Client: My target is a GSK3-beta interaction protein-like protein from Parasitengona, possibly just one domain of it, and my binder is a 126-residue nanobody.

Target: MVQQWFNEGAAVIADIKAHVNRMEISEKLKTNKEGVYFNLETKEAEKYCIEMSVAGFRICANSFDTIAECSNYFETIYSLLDSISTLYRQSFGNALIDKLNQIE

Starting nanobody: QVQLQESGGGLVQAGGSLRLSCAASERTLSFEAMGWFRQGPGKEREFAAAIRLAAGITYYADSVKGRFTISRDNDKNTVYLQMNSLKPDDTAVYYCAAGPLGGPGRVSDEEFYAYWGQGTQVTVSS

Computed backbone of the complex, before any changes:
């Protein structure tokens, strides 16, 4: 259960890390059977603490390693990042265009 | 043309409370965030608080955290700043600001905001 959350957390990080400055599993907010916490820094240099659980993803603070007033849940990490980072939206769009150009 | 109208400023004794309001004239225009900046006597304008309108995510300067609360009413295209435990150092002109979708920078930076109100004076007496 805990290892499963670590594995799922690592997969999330790998999927989006090219589109953010930093995404890491929090060492201070320990992974448990209910989920995992990330420390995220967007390309805008905005910092967040994010929870992933069976309920989805939510922002728990505007700083690392912190639980404060948590947001509502997002179904995916993509929708969460779309809501807070213009540069994420641009980076994802540019990467898609680049892949389409490679197919041509 | 977007106009932001602040209200609720005034004179209050230290320890008191005020609630500022800011309404946007254009109800169909979508903003990414709205926020409050303040400029005290002889100081540069500084960030106080902001909220992302779609997700409701809030941001505060360290100097106001725990004392100020920003909230929104998207139906009225309005944001509010509840200011509690006011100190003389909170004396400033408070400006409402709105940032468009796709704007640059961070919500705590002035460059994020393309639309600005005229400001409302808050004076906190000892």
């Amino acid at each position: 259960m805990v290892q499963q959350w670590f594995n799922e957390g690592a997969a999330v990080i790998a999927d989006i890390k090219a589109h953010v400055n930093r995404m890491e599993i929090s060492e201070k907010l320990k992974t448990n059977k209910e989920g995992v916490y990330f420390n995220l820094e967007t390309k805008e240099a905005e910092k967040y603490c994010i929870e992933m659980s069976v309920a989805g993803f939510r922002i728990c603070a505007n700083s690392f390693d912190t639980i404060a007033e948590c947001s509502n849940y997002f179904e995916t990490i993509y929708s969460l990042l779309d809501s807070i980072s213009t540069l994420y939206r641009q980076s994802f769009g540019n990467a898609l265009i680049d892949k389409l150009n490679q197919i041509e | 043309q977007v106009q932001l109208q602040e209200s609720g400023g005034g004179l209050v004794q230290a320890g008191g409370s005020l609630r500022l309001s800011c309404a946007a004239s254009e109800r169909t225009l979508s903003f990414e965030a709205m926020g409050w900046f303040r400029q005290g006597p002889g100081k540069e304008r500084e960030f106080a608080a902001a909220i992302r309108l779609a997700a409701g995510i809030t941001y505060y300067a360290d100097s106001v955290k725990g004392r100020f609360t920003i909230s929104r009413d998207n139906d009225k295209n309005t944001v509010y700043l509840q200011m509690n435990s006011l100190k003389p150092d909170d004396t400033a002109v408070y400006y409402c600001a709105a940032g468009p979708l796709g704007g640059p920078g961070r919500v705590s930076d002035e460059e994020f905001y393309a639309y600005w109100g005229q400001g409302t004076q808050v004076t906190v007496s000892s």

What is the site like?

Consultant: The target offers a strand stretch from A45 to Y48, another strand residue in I59, and a helical surface made of S83, I84, T86, L87, R89 and Q90. Loops contribute E44, N62, S71 and F74. Numbering is sequential along each chain, with no antibody scheme. All structures and binding effects here are computed, and only experiments could confirm them.

Client: What does R106Y do in the nanobody's CDR3?

Consultant: It underperforms the starting design in silico. The arginine rests against the target's E44 and E46, whereas the tyrosine design has no reliable pose. A positive charge may suit these acidic neighbours better than an aromatic ring.

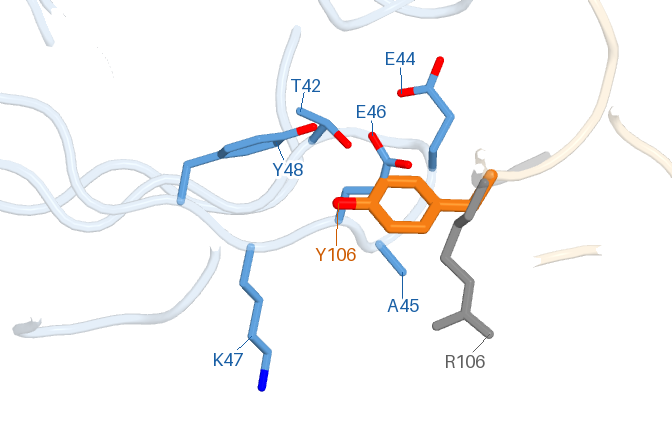
R106Y on the earlier pose near target E44 and E46, with the old side chain gray, the new one orange and target residues blue. Only one of the repeated predictions is pictured each time, with dashes for its possible hydrogen bonds; some don't hold up in repeat predictions, and the text doesn't count them.

Client: What about R52K in CDR2 together with R106I?

Consultant: The pair is predicted to be harmful. R52 forms a salt bridge with the target's E46, lies against I84 and hydrogen-bonds to its backbone. Lysine keeps the charge but lacks arginine's branched set of donors, while isoleucine removes the charge at 106. The resulting pose is uncertain, and neither mutation can be blamed alone.

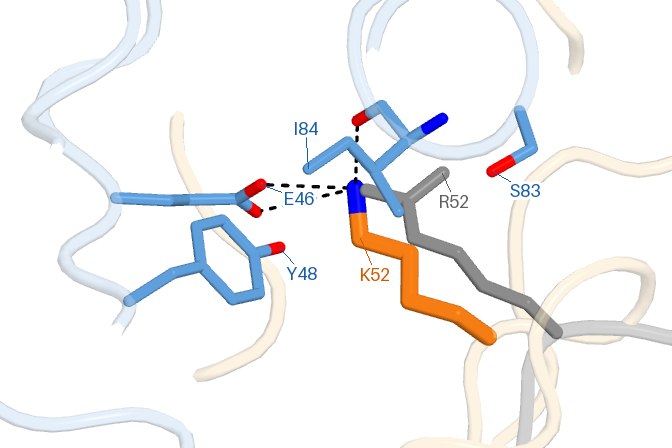
R52K beside target E46, Y48, S83 and I84.

Client: And Y59L in CDR2?

Consultant: That is a predicted loss. The tyrosine hydrogen-bonds to the target's Y48 and leans on Y48 and N62. No dependable pose emerges with leucine, which is shorter and has no polar tip, so it probably fits this polar patch poorly.

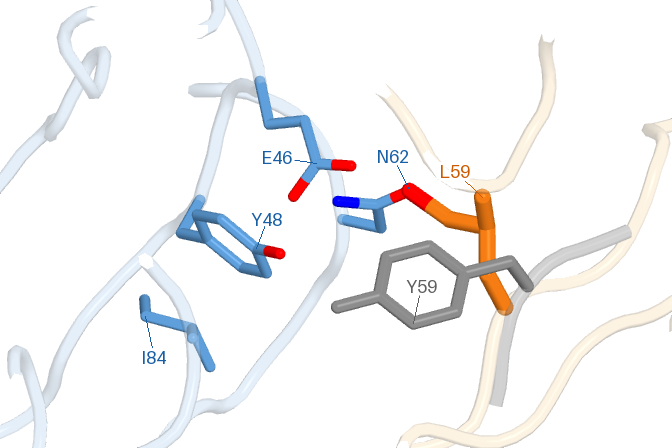
Y59L with target E46, Y48, N62 and I84.

Client: How does E32D fare in CDR1?

Consultant: It underperforms in silico. E32 makes a salt bridge with the target's R89, and the aspartate design cannot be placed with confidence. The charge is unchanged, which suggests that glutamate's extra carbon of reach matters.

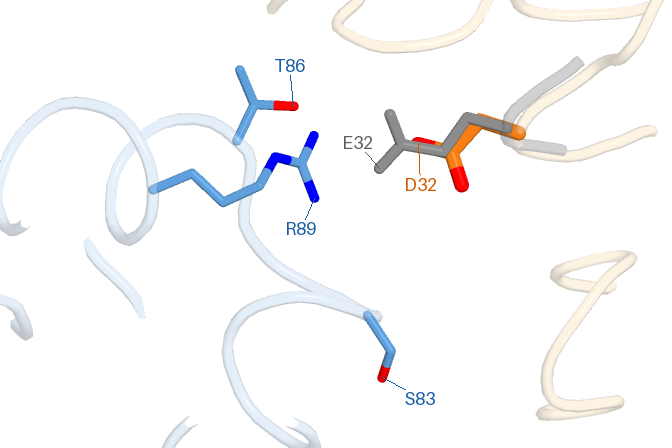
E32D near target S83, T86 and R89.

Client: Suppose CDR3 takes both G103K and R106K.

Consultant: This design outperforms the start in silico and becomes the current lead. G103 only grazes the target's T86, but K103 makes a backbone hydrogen bond to it. K106 stays positive and rests on A45 and E46 instead of E44 and E46. The binder's P104 also settles against T86 and L87. The loop seems better seated, though the credit cannot be divided between the mutations.

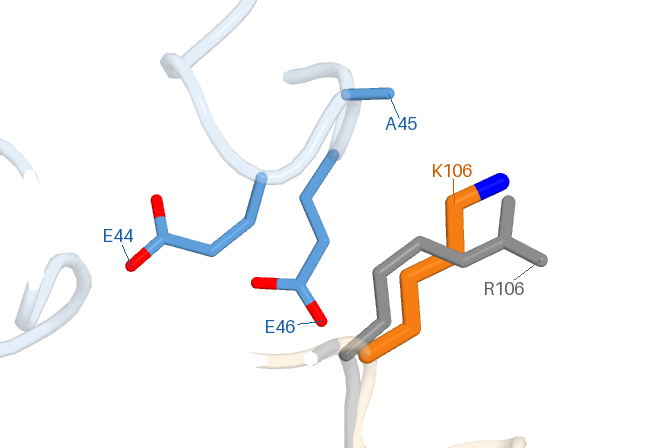
R106K alongside target E44, A45 and E46.

Client: What happens with R52I and I57V in CDR2?

Consultant: Together they bring a large predicted loss. Isoleucine cannot supply R52's salt bridge to the target's E46 or its hydrogen bond to I84, and valine shortens a side chain that touches the target's I59. Either could contribute, and there is no trustworthy pose to inspect.

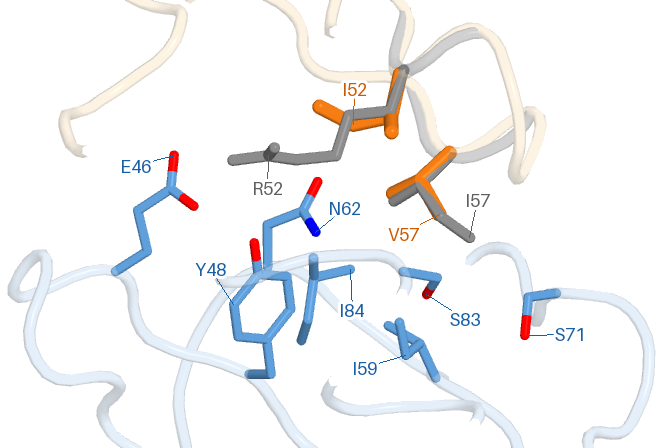
R52I and I57V on the earlier pose, with target E46, I59 and I84.

Client: What does K103S do in CDR3?

Consultant: It is predicted to be harmless, performing about like the current lead, which keeps its lysine. Serine makes the same backbone hydrogen bond to the target's T86. Lysine's length and charge therefore appear dispensable here.

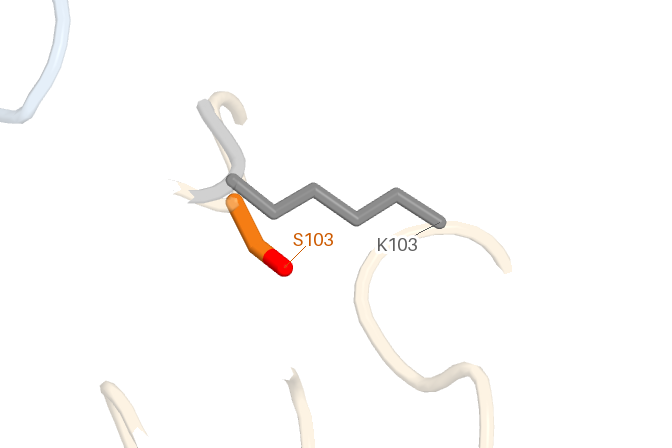
K103S, with no target residue near enough to be drawn.

Client: How about A55D in CDR2 with P104K in CDR3?

Consultant: That design underperforms badly in silico. A55 sits against the target's F74, and P104 against T86 and L87. Both mutations put charges where nonpolar side chains make contact, and losing proline may also loosen the loop. With the pose unresolved, these possibilities cannot be separated.

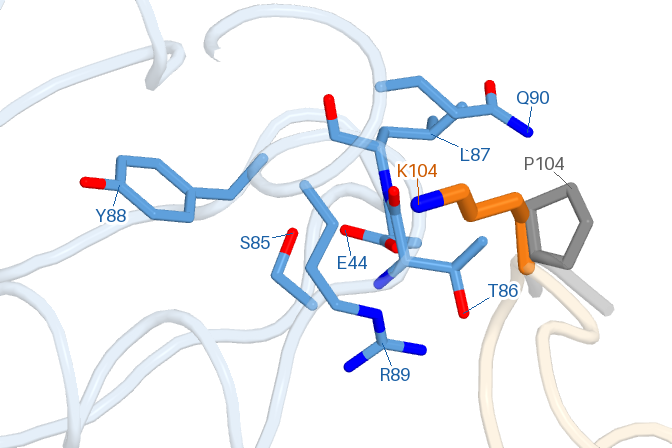
P104K on the earlier pose, near target T86 and L87.

Client: And Y59R in CDR2?

Consultant: It gives a large predicted gain, and this design is now the current lead. The arginine gives up tyrosine's contacts with the target's Y48, but lies along E46 and N62 and hydrogen-bonds to the backbones of K47 and N62. Its long reach and multiple donors, both missing from leucine, probably suit the backbone carbonyls there. Acidic E46 may also welcome the charge.

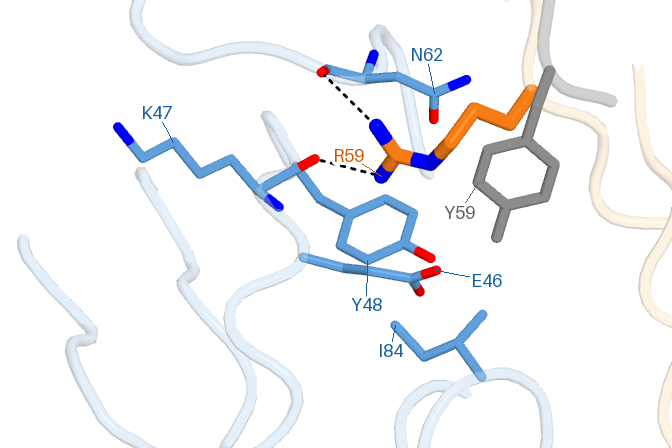
Y59R among target E46, K47, Y48 and N62.

Client: What is the effect of A55G in CDR2?

Consultant: It is predicted to be very harmful. Alanine's methyl group touches the target's F74, while glycine loses that contact and merely brushes S83. Even this small hydrophobic contact seems valuable, although glycine's added flexibility could also hurt.

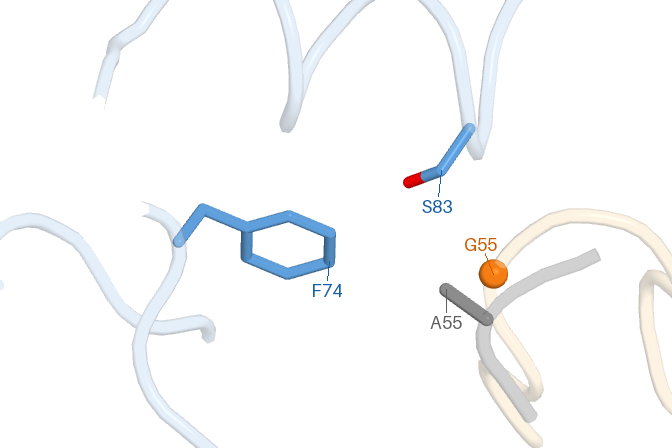
A55G with target F74 and S83.

Client: How does R59K compare in CDR2?

Consultant: Lysine underperforms arginine in silico. It still rests on the target's N62, but loses the contact with E46 and the hydrogen bonds to the K47 and N62 backbones. Positive charge alone appears insufficient, which points to arginine's flat guanidinium group and its spread of donors.

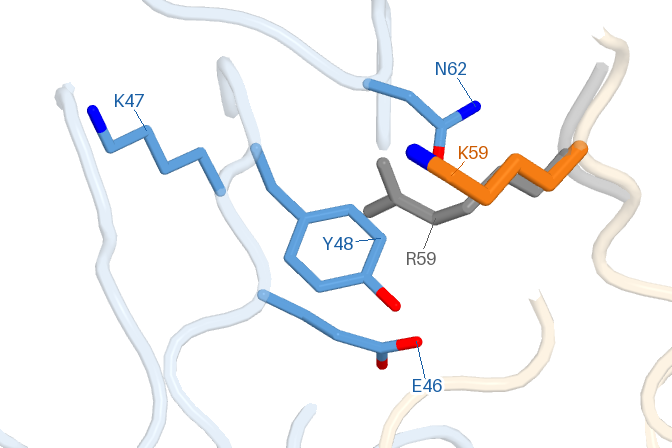
R59K near target E46, K47 and N62.

Client: What about G105S in CDR3?

Consultant: The predicted loss is large. Glycine and serine both only skim the target's E44 and E46, so their own contacts do not explain it. However, the neighbouring binder residue P104 loses its contact with T86. Glycine may permit a backbone shape that holds the proline in place.

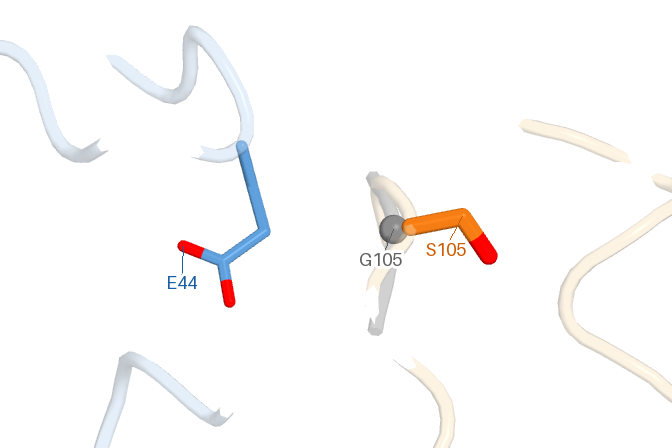
G105S beside target E44.

Client: Suppose E32W in CDR1 is paired with R52Q in CDR2.

Consultant: That combination falls far short of the current lead in silico. In the lead, E32 hydrogen-bonds to the target's T86 as well as pairing with R89, and R52 pairs with E46. Bulky tryptophan and neutral glutamine can form neither salt bridge. No convincing pose results, and this design cannot show which mutation costs more.

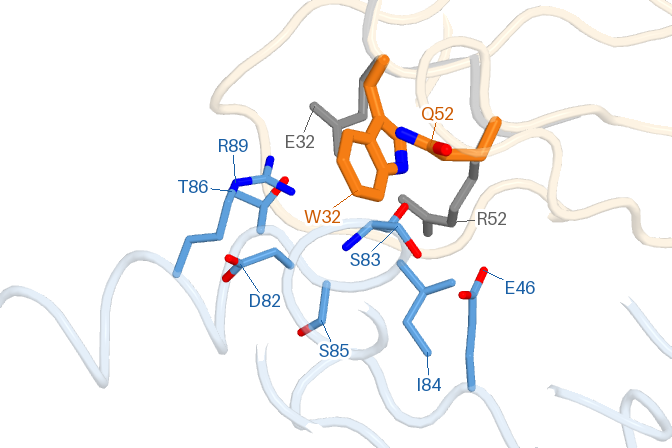
E32W and R52Q on the earlier pose, with target E46, I84, T86 and R89.

Client: What does A54S do in CDR2?

Consultant: It is predicted to be helpful and is carried into the current lead. Alanine has no consistent contact with the target, whereas serine hydrogen-bonds to the backbone of the target's S83. The hydroxyl plausibly adds an attachment to the helix while taking little extra room.

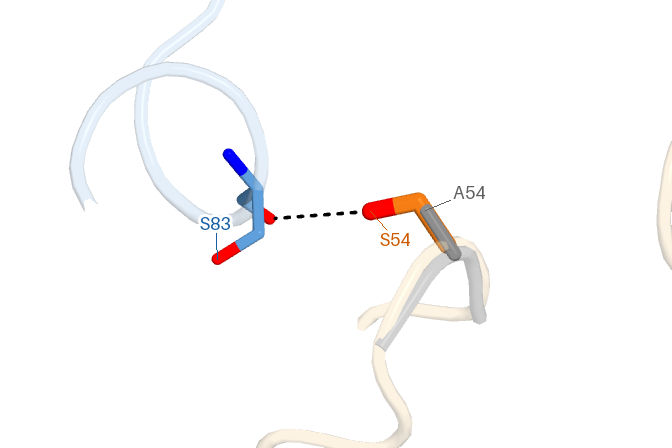
A54S next to target S83.

Client: How do T58H in CDR2 and K106D in CDR3 fare together?

Consultant: They are predicted to be strongly harmful. T58 makes a backbone hydrogen bond to the target's N62, and K106 lies against A45 and E46. Aspartate would bring negative charge to an acidic patch, so repulsion is plausible, but histidine might also disturb the backbone contact. The pose is too uncertain to decide.

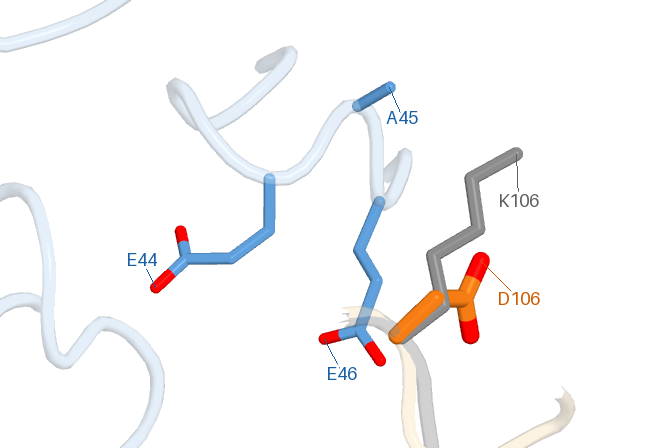
K106D on the earlier pose, by target E44, A45 and E46.

Client: And S54L in CDR2 with K103L in CDR3?

Consultant: This design underperforms by a wide margin in silico. L54 loses serine's hydrogen bond to the target's S83 and finds no lasting contact instead. L103 only grazes T86, without the backbone hydrogen bond. Leucine cannot replace a hydroxyl, and its branched bulk might shift CDR3, but each mutation's share is unknown.

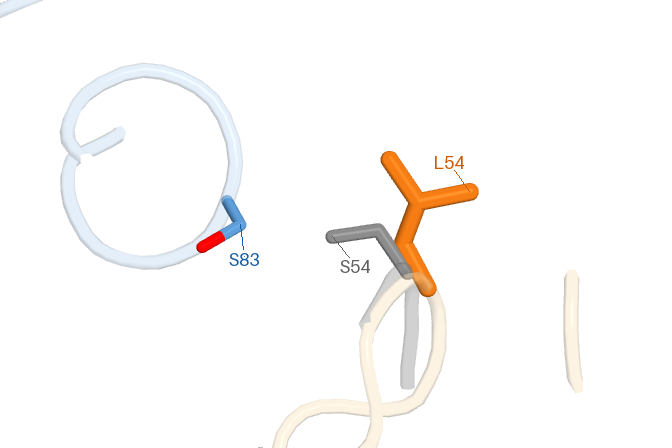
S54L near target S83.

Client: What about V107F in CDR3?

Consultant: It brings a large predicted loss. V107 hydrogen-bonds through its backbone to the target's E46, and the phenylalanine design has no reliable pose. Phenylalanine has the same backbone groups, so its ring may crowd the loop out of position.

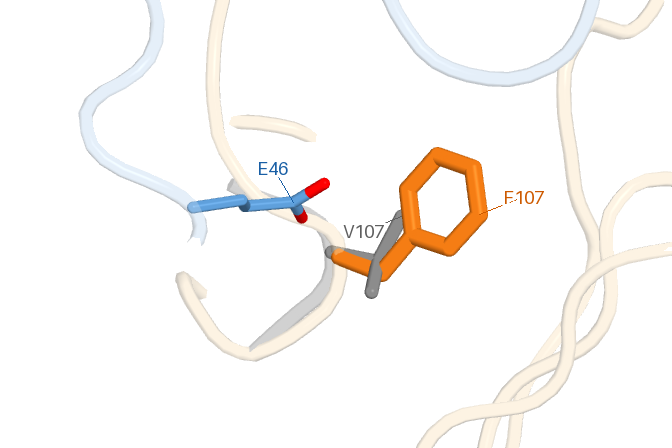
V107F on the earlier pose, beside target E46.

Client: What does R52Q do by itself in CDR2?

Consultant: It is predicted to be very harmful. Arginine links the target's strand and helix by pairing with E46 while touching I84 and bonding to its backbone. Glutamine is shorter and uncharged, and leaves the pose in doubt. This isolates position 52 and suggests it contributes to the earlier paired losses that replace this arginine.

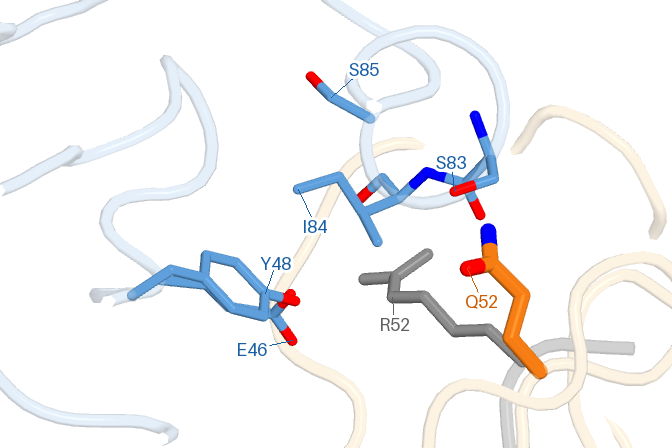
R52Q on the earlier pose, with target E46 and I84.

Client: How does E32D fare in CDR1 of the current lead?

Consultant: It underperforms heavily in silico. Aspartate keeps the salt bridge with the target's R89 but loses glutamate's hydrogen bond to T86. The binder's S54 and K103 also lose their hydrogen bonds to S83 and T86. The shorter side chain may satisfy R89 only by shifting the nanobody against the helix.

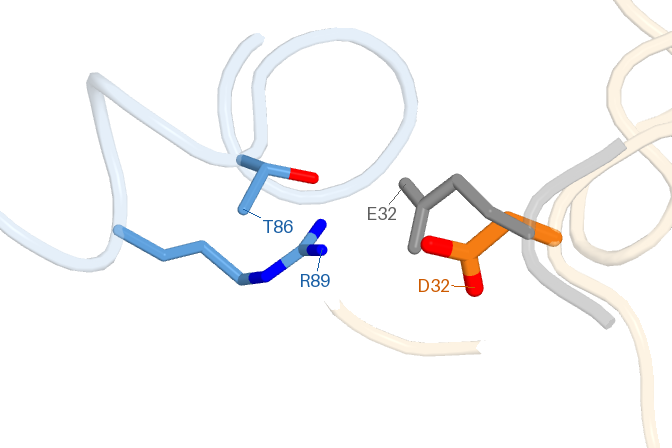
E32D with target T86 and R89.

Client: Which design is best overall?

Consultant: The one carrying A54S, Y59R, G103K and R106K. It far outperforms the start in silico, and its interface is modelled with confidence.

Final nanobody: QVQLQESGGGLVQAGGSLRLSCAASERTLSFEAMGWFRQGPGKEREFAAAIRLSAGITRYADSVKGRFTISRDNDKNTVYLQMNSLKPDDTAVYYCAAGPLGKPGKVSDEEFYAYWGQGTQVTVSS

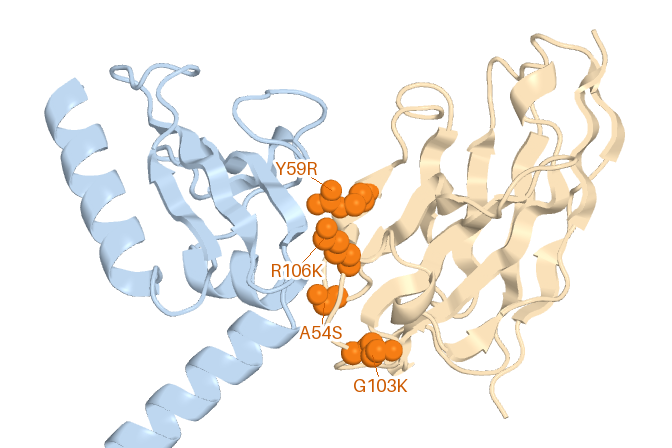
The final complex, with the target pale blue, the binder pale orange and side chains that differ from the start as orange spheres.

Client: So what does this target want from a binder?

Consultant: The predictions favor long, charged side chains at the polar anchors: E32 for the target's T86 and R89, R52 between E46 and I84, and R59 along E46, K47 and N62. They also favor a small hydroxyl at 54 for the S83 backbone and alanine at 55 against F74. The binder's I57 covers the target's I59, F74 and I84, and T58 bonds through its backbone to N62, though neither is varied alone.

In CDR3, the favored arrangement has lysine or serine at 103 bonding through its backbone to the target's T86, proline at 104 against T86 and L87, and glycine at 105. A positive residue at 106 seems to suit the acidic patch around E46, with compact valine at 107 making a backbone bond to that glutamate.

The predictions argue against aromatic rings at 106 or 107, replacing R52 or G105, and removing the methyl at 55. They also warn against assuming that equal charge is enough, since both aspartate at 32 and lysine at 59 keep the charge and still bring predicted losses.